A minibinder for a methyltransferase domain-containing protein

The starting design was a 71-residue minibinder of three helices, set against a methyltransferase domain-containing protein from Actinomycetota, or possibly one domain of it. All structures and outcomes described here came from model predictions rather than experiments.

Target sequence: METDHTAVERRLLDEALRPGTIALDAGCGRTTRLRNYRDRIVRLVGIDADEEAGRANPYLDEFLPTDLDDPLPFEDASFDLVYANFVLEHLAHPDRAFTEWRRVLRPGGSLLLLTSNRASPLMAAADRLPERLRLSIKRRGAGAAERDVYPTRYLANTPRRLAQMAVAAGFEPISVECVGTLHRYGARVPGAARVLRTVERLLPVDRRSTIVAAYR

Starting design: LDSLSEEELDEMVDEDPPLQSYYRSEVYQILRRSRRSGGGRSSSGRLSRSDRAEIQRLRRRLARRFAELLA

In silico complex, binder last:
């Protein structure tokens, strides 16, 4: 049975959350799905490098502007949950991020992340379209340096690489699931969603477009 | 129809993983470029006027594009 990424997220959050949870939304942006779990989350802290986005987020108890590639502005063992929703693939130093997430989590605390799966051929193609459009625009100077950065970062997010970084930081996997999500892109075009869903179902599970993972 | 509201755009980005990944990629690249040219940020940090404008242009472009698709 095909599972929506939000259904997997809900199941994993139901397993990780307890009454009284202090949660960190790492890369919170303008909204958070953690808003749906305030029956168990007593304090919801958000961090993001996009200061305006975070200040506009009405669901946070506290927001701190923070670059996730930098050390986090929290003491060790401050949180019961760290939540990272489509942030990891954009970090220059995802290995350092895992180390910091382990550091700020209490013993027995959980990390939940959603990220694009770069082992998915469909997701890799979708992620590259904006880059191709951008390359058609004239650029001043530093183009080579930016090009080198992009290819490296695009290749970092696979189930194998995440497992390596998580274990190196001291996490144990609770669940690592790959879910087809590209059919949602086609939901506004009749028939396109069914085609995309069918194509993703034919892929090996570990090649599906979105990783939903929980670590402790 | 000119564009989606801010809230409608935020909801659409939240519902659509490929769009969410694209949007965050564009935003974080803008912010990364700003940091490299202007040095590090150590306090509660304010986005430069140029960075804010660039992010707002991205958001307006997406809001118009998706308003056209919904029409």
């Amino acid at each position: 049975m095909e599972t929506d990424h939000t259904a997997v997220e809900r199941r994993l959050l139901d397993e990780a959350l307890r009454p009284g949870t202090i949660a960190l939304d790492a890369g919170c942006g303008r909204t958070t799905r953690l808003r749906n779990y305030r029956d168990r989350i007593v304090r919801l802290v958000g961090i993001d490098a996009d200061e305006e986005a975070g200040r506009a987020n009405p669901y946070l108890d506290e927001f701190l502007p923070t670059d996730l590639d930098d050390p986090l502005p929290f003491e060790d063992a401050s949180f019961d949950l760290v939540y990272a929703n489509f942030v990891l693939e954009h970090l220059a130093h995802p290995d350092r991020a895992f180390t910091e997430w382990r550091r700020v989590l209490r013993p027995g605390g959980s990390l939940l992340l959603l990220t694009s799966n770069r082992a998915s051929p469909l997701m890799a193609a979708a992620d590259r379209l904006p880059e191709r459009l951008r390359l058609s625009i004239k650029r001043r100077g530093a183009g080579a340096a930016e090009r080198d950065v992009y290819p490296t970062r695009y290749l970092a997010n696979t189930p194998r690489r995440l497992a390596q970084m998580a274990v190196a930081a001291g996490f144990e996997p609770i669940s690592v699931e790959c879910v087809g999500t590209l059919h949602r892109y086609g939901a506004r075009v009749p028939g396109a969603a069914r085609v995309l869903r069918t194509v993703e179902r034919l892929l090996p599970v570990d090649r599906r477009s979105t990783i939903v993972a929980a670590y402790r | 129809l000119d564009s989606l509201s801010e809230e409608e755009l935020d909801e659409m980005v939240d519902e659509d993983p490929p769009l969410q990944s694209y949007y965050r990629s564009e935003v974080y690249q803008i912010l990364r470029r700003s940091r490299r040219s202007g040095g590090g940020r150590s306090s509660s940090g304010r986005l430069s006027r140029s960075d804010r404008a660039e992010i707002q242009r991205l958001r307006r472009r997406l809001a118009r594009r998706f308003a056209e698709l919904l029409a």

Helix 2 of the binder made most of the contacts, running from target F86 and Y185 past H90 to the acidic target residues D48, D50 and D67. Helix 1 lay against target R30, T31 and R33, while helix 3 reached target R30, E52 and R188. All mutations were made in the binder.

Candidate 1. D16E/Y28F altered a loop aspartate that grazed target R184 and Y185, and a helix 2 tyrosine that hydrogen-bonded to target D48 and rested on H90. The predicted effect was negative, and the starting design remained the reference. The complex could not be modelled reliably, so contacts offered no explanation.

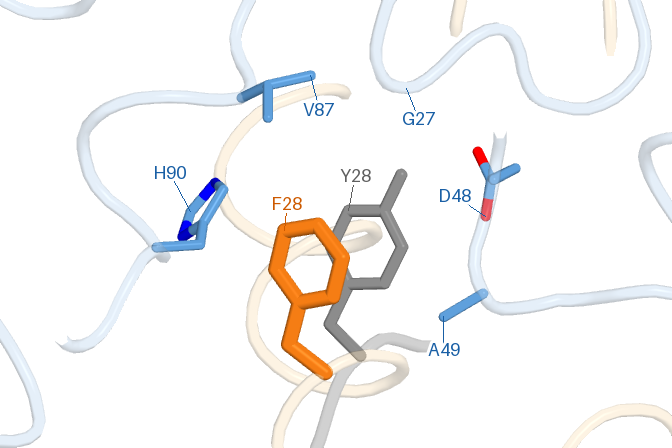
Y28F is shown near target D48, V87 and H90, with the old side chain in gray, the new one in orange and target residues in blue. Here and below, any dashes link polar atoms that lie close in one sampled model; the text goes by what most predictions agree on, which may be fewer bonds.

Candidate 2. D16G/S25A changed the same aspartate and a helix 2 serine in faint contact with target H90 and Y154. The pair was computed to be unfavorable and was dropped. Again the binder's placement was uncertain. Glycine may have loosened the loop, but neither mutation was tested alone.

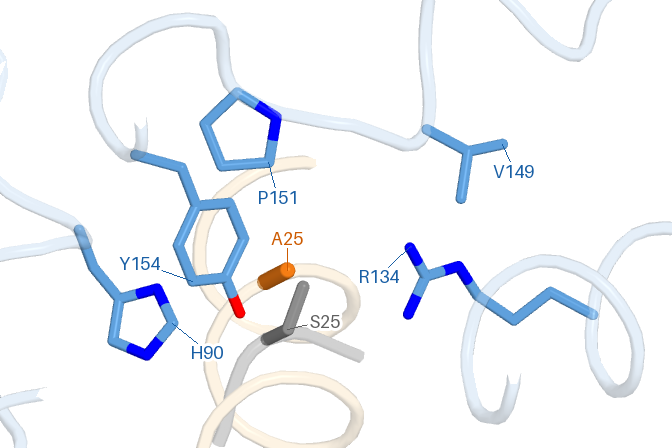
S25A is shown with target H90, P151 and Y154.

Candidate 3. D14V/P18A/E26V/S43G spanned two helices and a loop. In helix 1, D14 had touched target T31 and held R33 through a salt bridge and a backbone hydrogen bond. In helix 2, P18 had rested on target L182 and Y185, and E26 had brushed target R134; loop residue S43 had no lasting partner. The predicted effect was positive, and this became the reference. V14 lay against target T31 and R33, A18 touched target Y185 and bonded to it through the backbone, and V26 and G43 made no steady contact. Binder E15 lost a backbone bond to target R184 but paired with target R33 and R35, and binder E11 also reached R35. Helix 1 may have found a better arrangement of charges, though no single mutation could be credited.

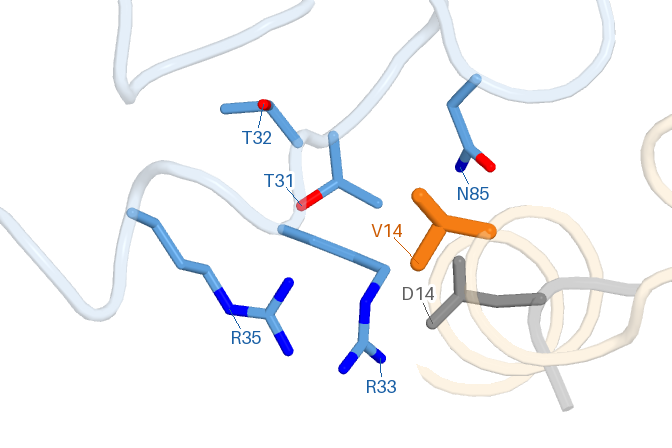
D14V is shown with target T31, T32, R33 and R35.

Candidate 4. Q29R/Q56E replaced a helix 2 glutamine lying against target D148 and a helix 3 glutamine hydrogen-bonded to target D50. The predicted effect was neutral, so the reference stood. R29 contacted target V149, and E56 only skimmed target R30. Binder R32 no longer sat near the like charge of target R153, which perhaps offset the lost hydrogen bond.

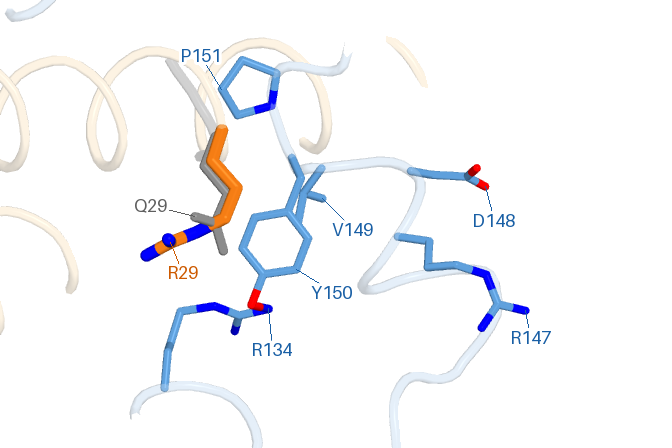
Q29R is shown with target D148, V149 and Y150.

Candidate 5. R24K/Y28F changed neighboring turns of helix 2. R24 had formed a salt bridge with target D48, bonded to the G27 backbone and touched G27, V87 and H90. Binder Y28 by now lay on target A49 and L91 and bonded to the L68 backbone. Computed to be favorable, the pair was carried forward. K24 kept both polar links, while F28 nestled among target L68, V87, H90 and L91. Binder L31 and L47 gained contact with target A49, although binder Y23 and V27 let go of target D50. The largely nonpolar pocket plausibly suited a ring without a hydroxyl. Y28F had also appeared in candidate 1, however, so its value could not be separated from its context.

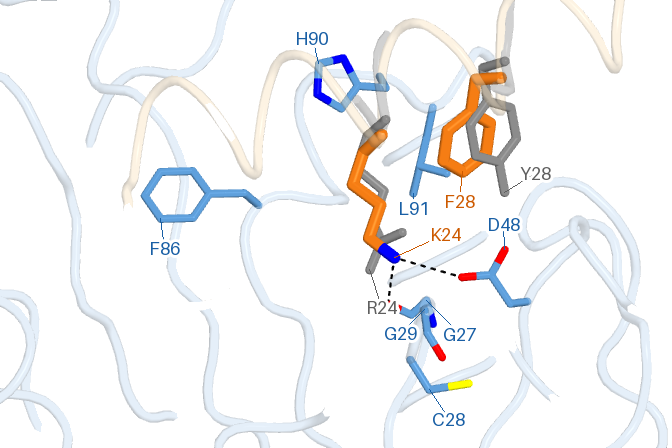
R24K/Y28F is shown with target G27, D48, H90 and L91.

Candidate 6. D16Q/A18K/R52E/L69D altered charge at each site. Binder D16 had been salt-bridged to target R184 and, like A18, hydrogen-bonded to target Y185. In helix 3, R52 had paired with target E52, and L69 had grazed target R184, A187 and R188. The predicted effect was negative, and the set was discarded. Q16 retained only a hydrogen bond to R184, K18 lost the backbone bond, and D69 gained one to R188. The binder's new E52 bonded to the target backbone but faced the acidic target residues D50, E51 and E52. Repulsion and lost salt bridges were likely contributors.

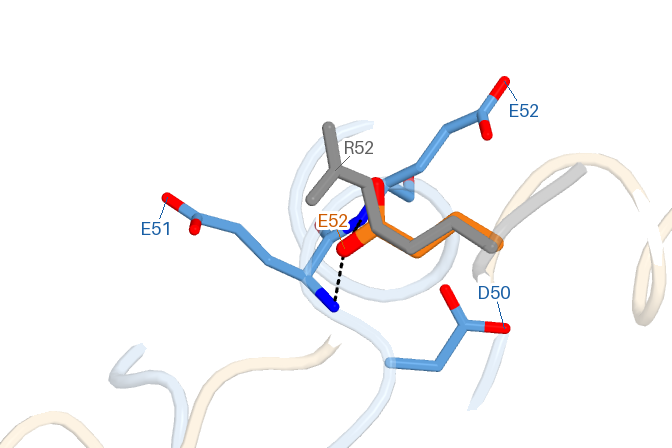
R52E is shown with target D50, E51 and E52.

Candidate 7. L31H/S44P replaced a helix 2 leucine resting on target A49 and D67, and a loop serine that scarcely reached target P65. This candidate was computed to be favorable and became the reference. H31 preserved the leucine's contacts and added a hydrogen bond to D67, while P44 lay along target P65, T66 and D67. Binder K24 exchanged its salt bridge with target D48 for a bond to the target N85 backbone. Either mutation may have helped: histidine offered the carboxylate a polar partner, and proline offered a rigid surface for packing.

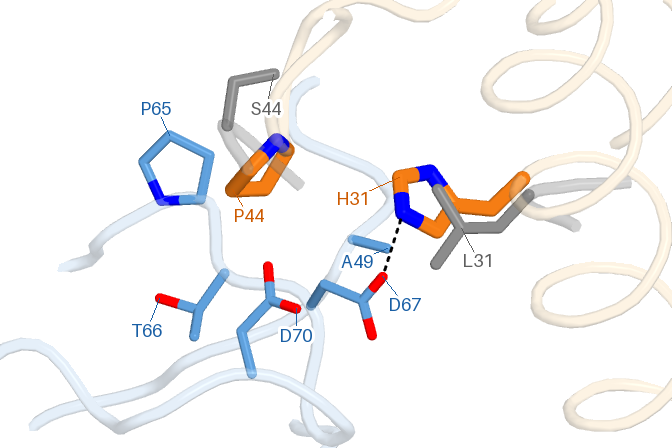
L31H/S44P is shown with target A49, P65, T66 and D67.

Candidate 8. A18P/R35K affected opposite ends of helix 2, where the A18 backbone had bonded to target Y185 and R35 had bridged target D67 and D70. The predicted effect was negative, leaving the reference in place. P18 still touched Y185 but lacked the hydrogen bond, consistent with proline having no amide hydrogen. K35 paired with D67 alone. Either loss could have mattered.

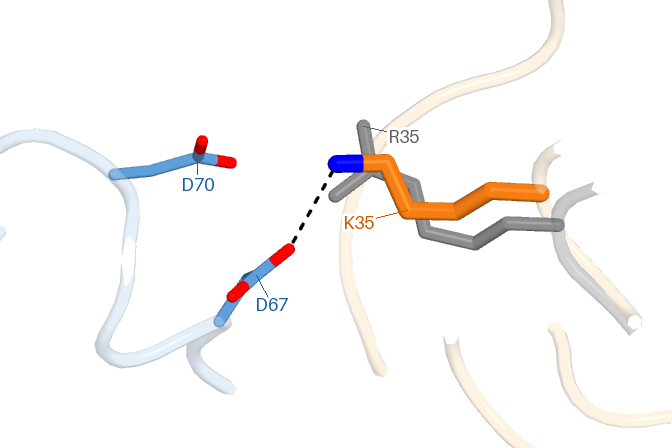
R35K is shown with target D67 and D70.

Candidate 9. E15D/R49A shortened the helix 1 glutamate paired with target R33 and R35, and removed a helix 3 arginine with no regular target partner. The mutations were computed to be unfavorable and were not kept. D15 maintained both salt bridges, so the contacts did not readily explain the result. Aspartate's lower helix propensity was one possible cause.

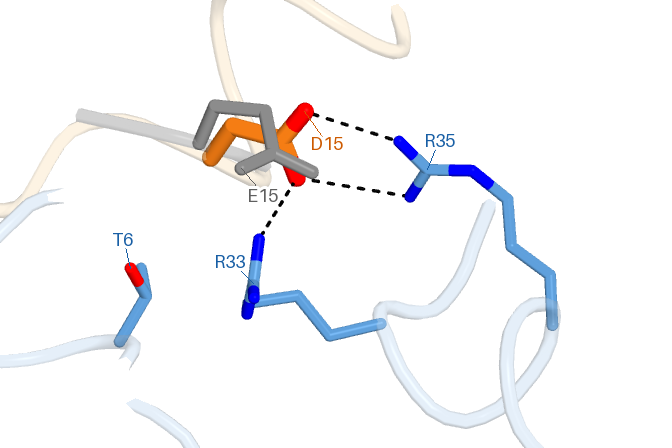
E15D is shown with target R33 and R35.

Candidate 10. In Q20V/E54N, the helix 2 glutamine had bonded to the backbone of target N85 and leaned on F86, whereas the helix 3 glutamate had no persistent contact. The predicted effect was strongly negative, and the reference was retained. V20 still met F86, but its side chain could not form the hydrogen bond. Binder K24 also lost contact with target H90, and F28 with target V87, suggesting that the glutamine had helped seat helix 2.

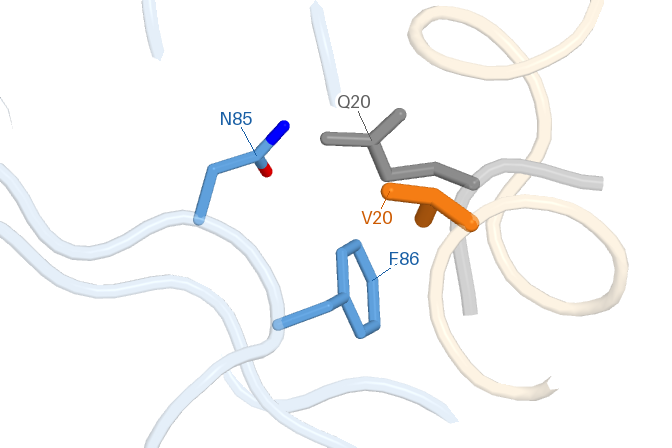
Q20V is shown with target N85 and F86.

Candidate 11. A18I/F28K changed the alanine beside target Y185 and the ring lying on target V87, H90 and L91. It was computed to be highly unfavorable and was set aside. I18 kept the alanine's interactions. K28 left the pocket to pair with target D67 and D69, and binder H31 and R32 lost their hydrogen bonds to target D67 and the H90 backbone, respectively. The new salt bridges apparently could not repay the lost packing and bonds.

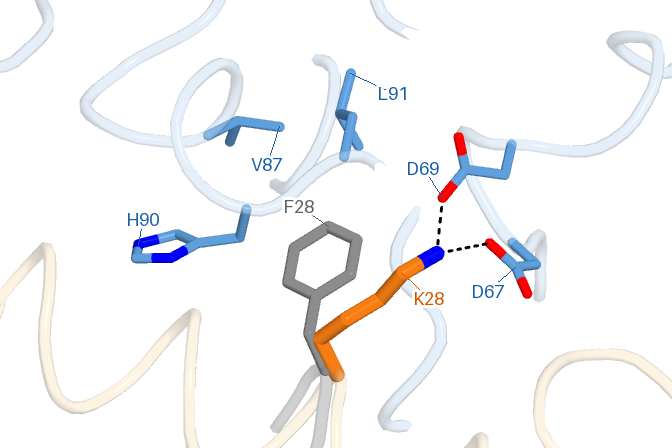
F28K is shown with target D67, D69, V87, H90 and L91.

Candidate 12. D16Y/E54L replaced the loop aspartate that engaged target R184 and Y185, along with the unengaged glutamate of helix 3. With a strongly negative predicted effect, it did not displace the reference. Y16 touched and hydrogen-bonded to R184, but the salt bridge and the links to Y185 were gone; L54 found no stable partner. The site probably preferred a small acid, although an effect of E54L could not be excluded.

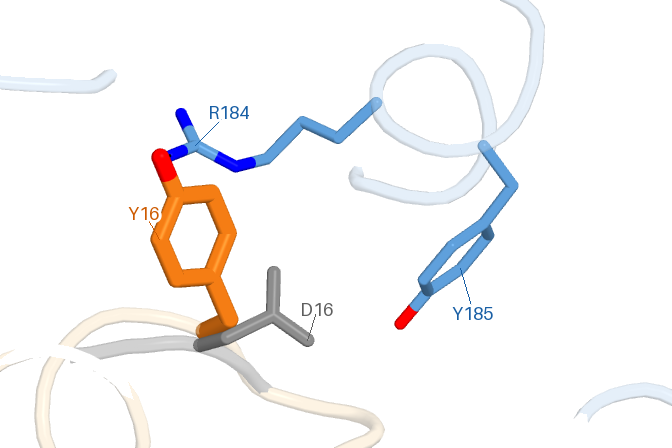
D16Y is shown with target R184 and Y185.

Candidate 13. A18G/F28E removed the methyl group resting on target Y185 and put an acid in place of the ring against target V87, H90 and L91. The combination was computed to be markedly unfavorable and was dropped. G18 kept only its backbone bond. E28 still touched H90 but sat near the like charges of target D67 and D69. Since candidates with either charge at position 28 had fared badly, lost nonpolar packing was the likeliest shared cause, though both also changed position 18.

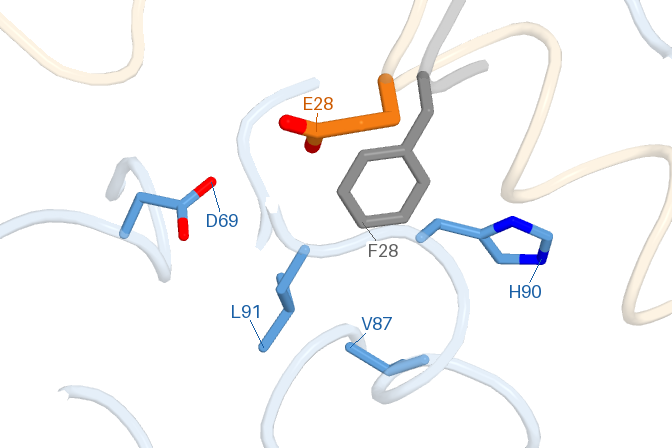
F28E is shown with target D69, V87, H90 and L91.

Candidate 14. S25K/P44A exchanged a helix 2 serine at the fringe of target H90 and the loop proline lying along target P65, T66 and D67. The predicted effect was negative, and neither mutation was adopted. K25 touched target H90, Y150 and P151 and bonded to T152 and the Y150 backbone, while A44 only brushed target P65 and T66. Weaker loop packing, or binder K24 parting from target H90, may have outweighed those gains.

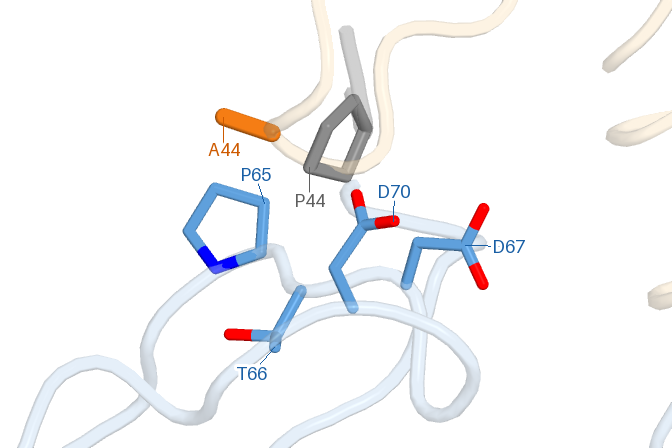
P44A is shown with target P65, T66 and D67.

Candidate 15. D10N/R35K neutralized a helix 1 aspartate that touched target T31 and paired with R30, and replaced the arginine spanning target D67 and D70. The prediction was essentially unchanged, and the reference stayed. N10 kept its packing without the salt bridge, and K35 held only D67. Both lost bridges therefore seemed dispensable, which pointed tentatively to A18P as the liability in candidate 8.

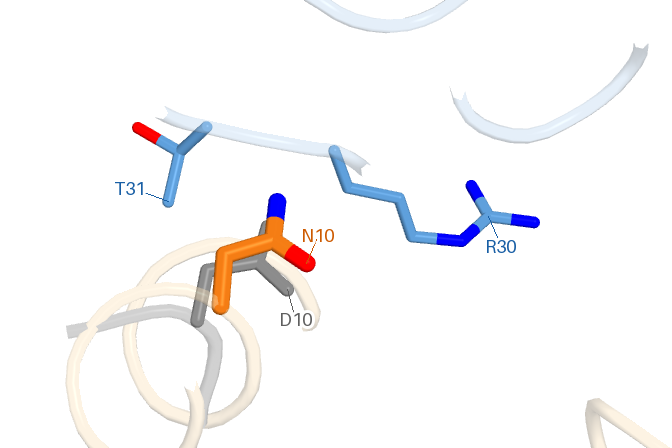
D10N is shown with target R30 and T31.

The best design overall was candidate 7, which carried D14V/P18A/R24K/E26V/Y28F/L31H/S43G/S44P. It was computed to be far more favorable than the start, and its interface was modelled with confidence.

Final design: LDSLSEEELDEMVVEDPALQSYYKSVVFQIHRRSRRSGGGRSGPGRLSRSDRAEIQRLRRRLARRFAELLA

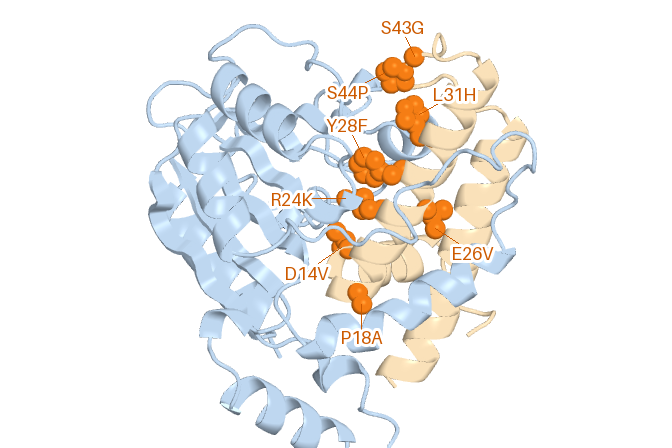
The final complex is shown with the target in pale blue, the binder in pale orange and the side chains that differ from the start as orange spheres.

The predictions favored an interface centered on binder helix 2, although mutations always came in groups and individual roles remained inferences. Position 28 called for a nonpolar ring against target V87, H90 and L91. Around it were hydrogen-bonding side chains: Q20 for the target N85 backbone, K24 for the target G27 and N85 backbones, and H31 for target D67. Target R184 and Y185 were best served by aspartate at binder position 16 and alanine at 18, and target P65 to D67 by proline at 44. On the flanks, the favored design set V14 against target T31 and T32, E15 against target R33 and R35, and R52 against target E52.

The predictions disfavored candidates with a charge at binder position 28, valine at 20, a replacement for aspartate at 16, proline at 18, alanine at 44 or an acid at 52. Added salt bridges and hydrogen bonds brought no predicted benefit in the candidates that gave up the close packing of F28 or P44.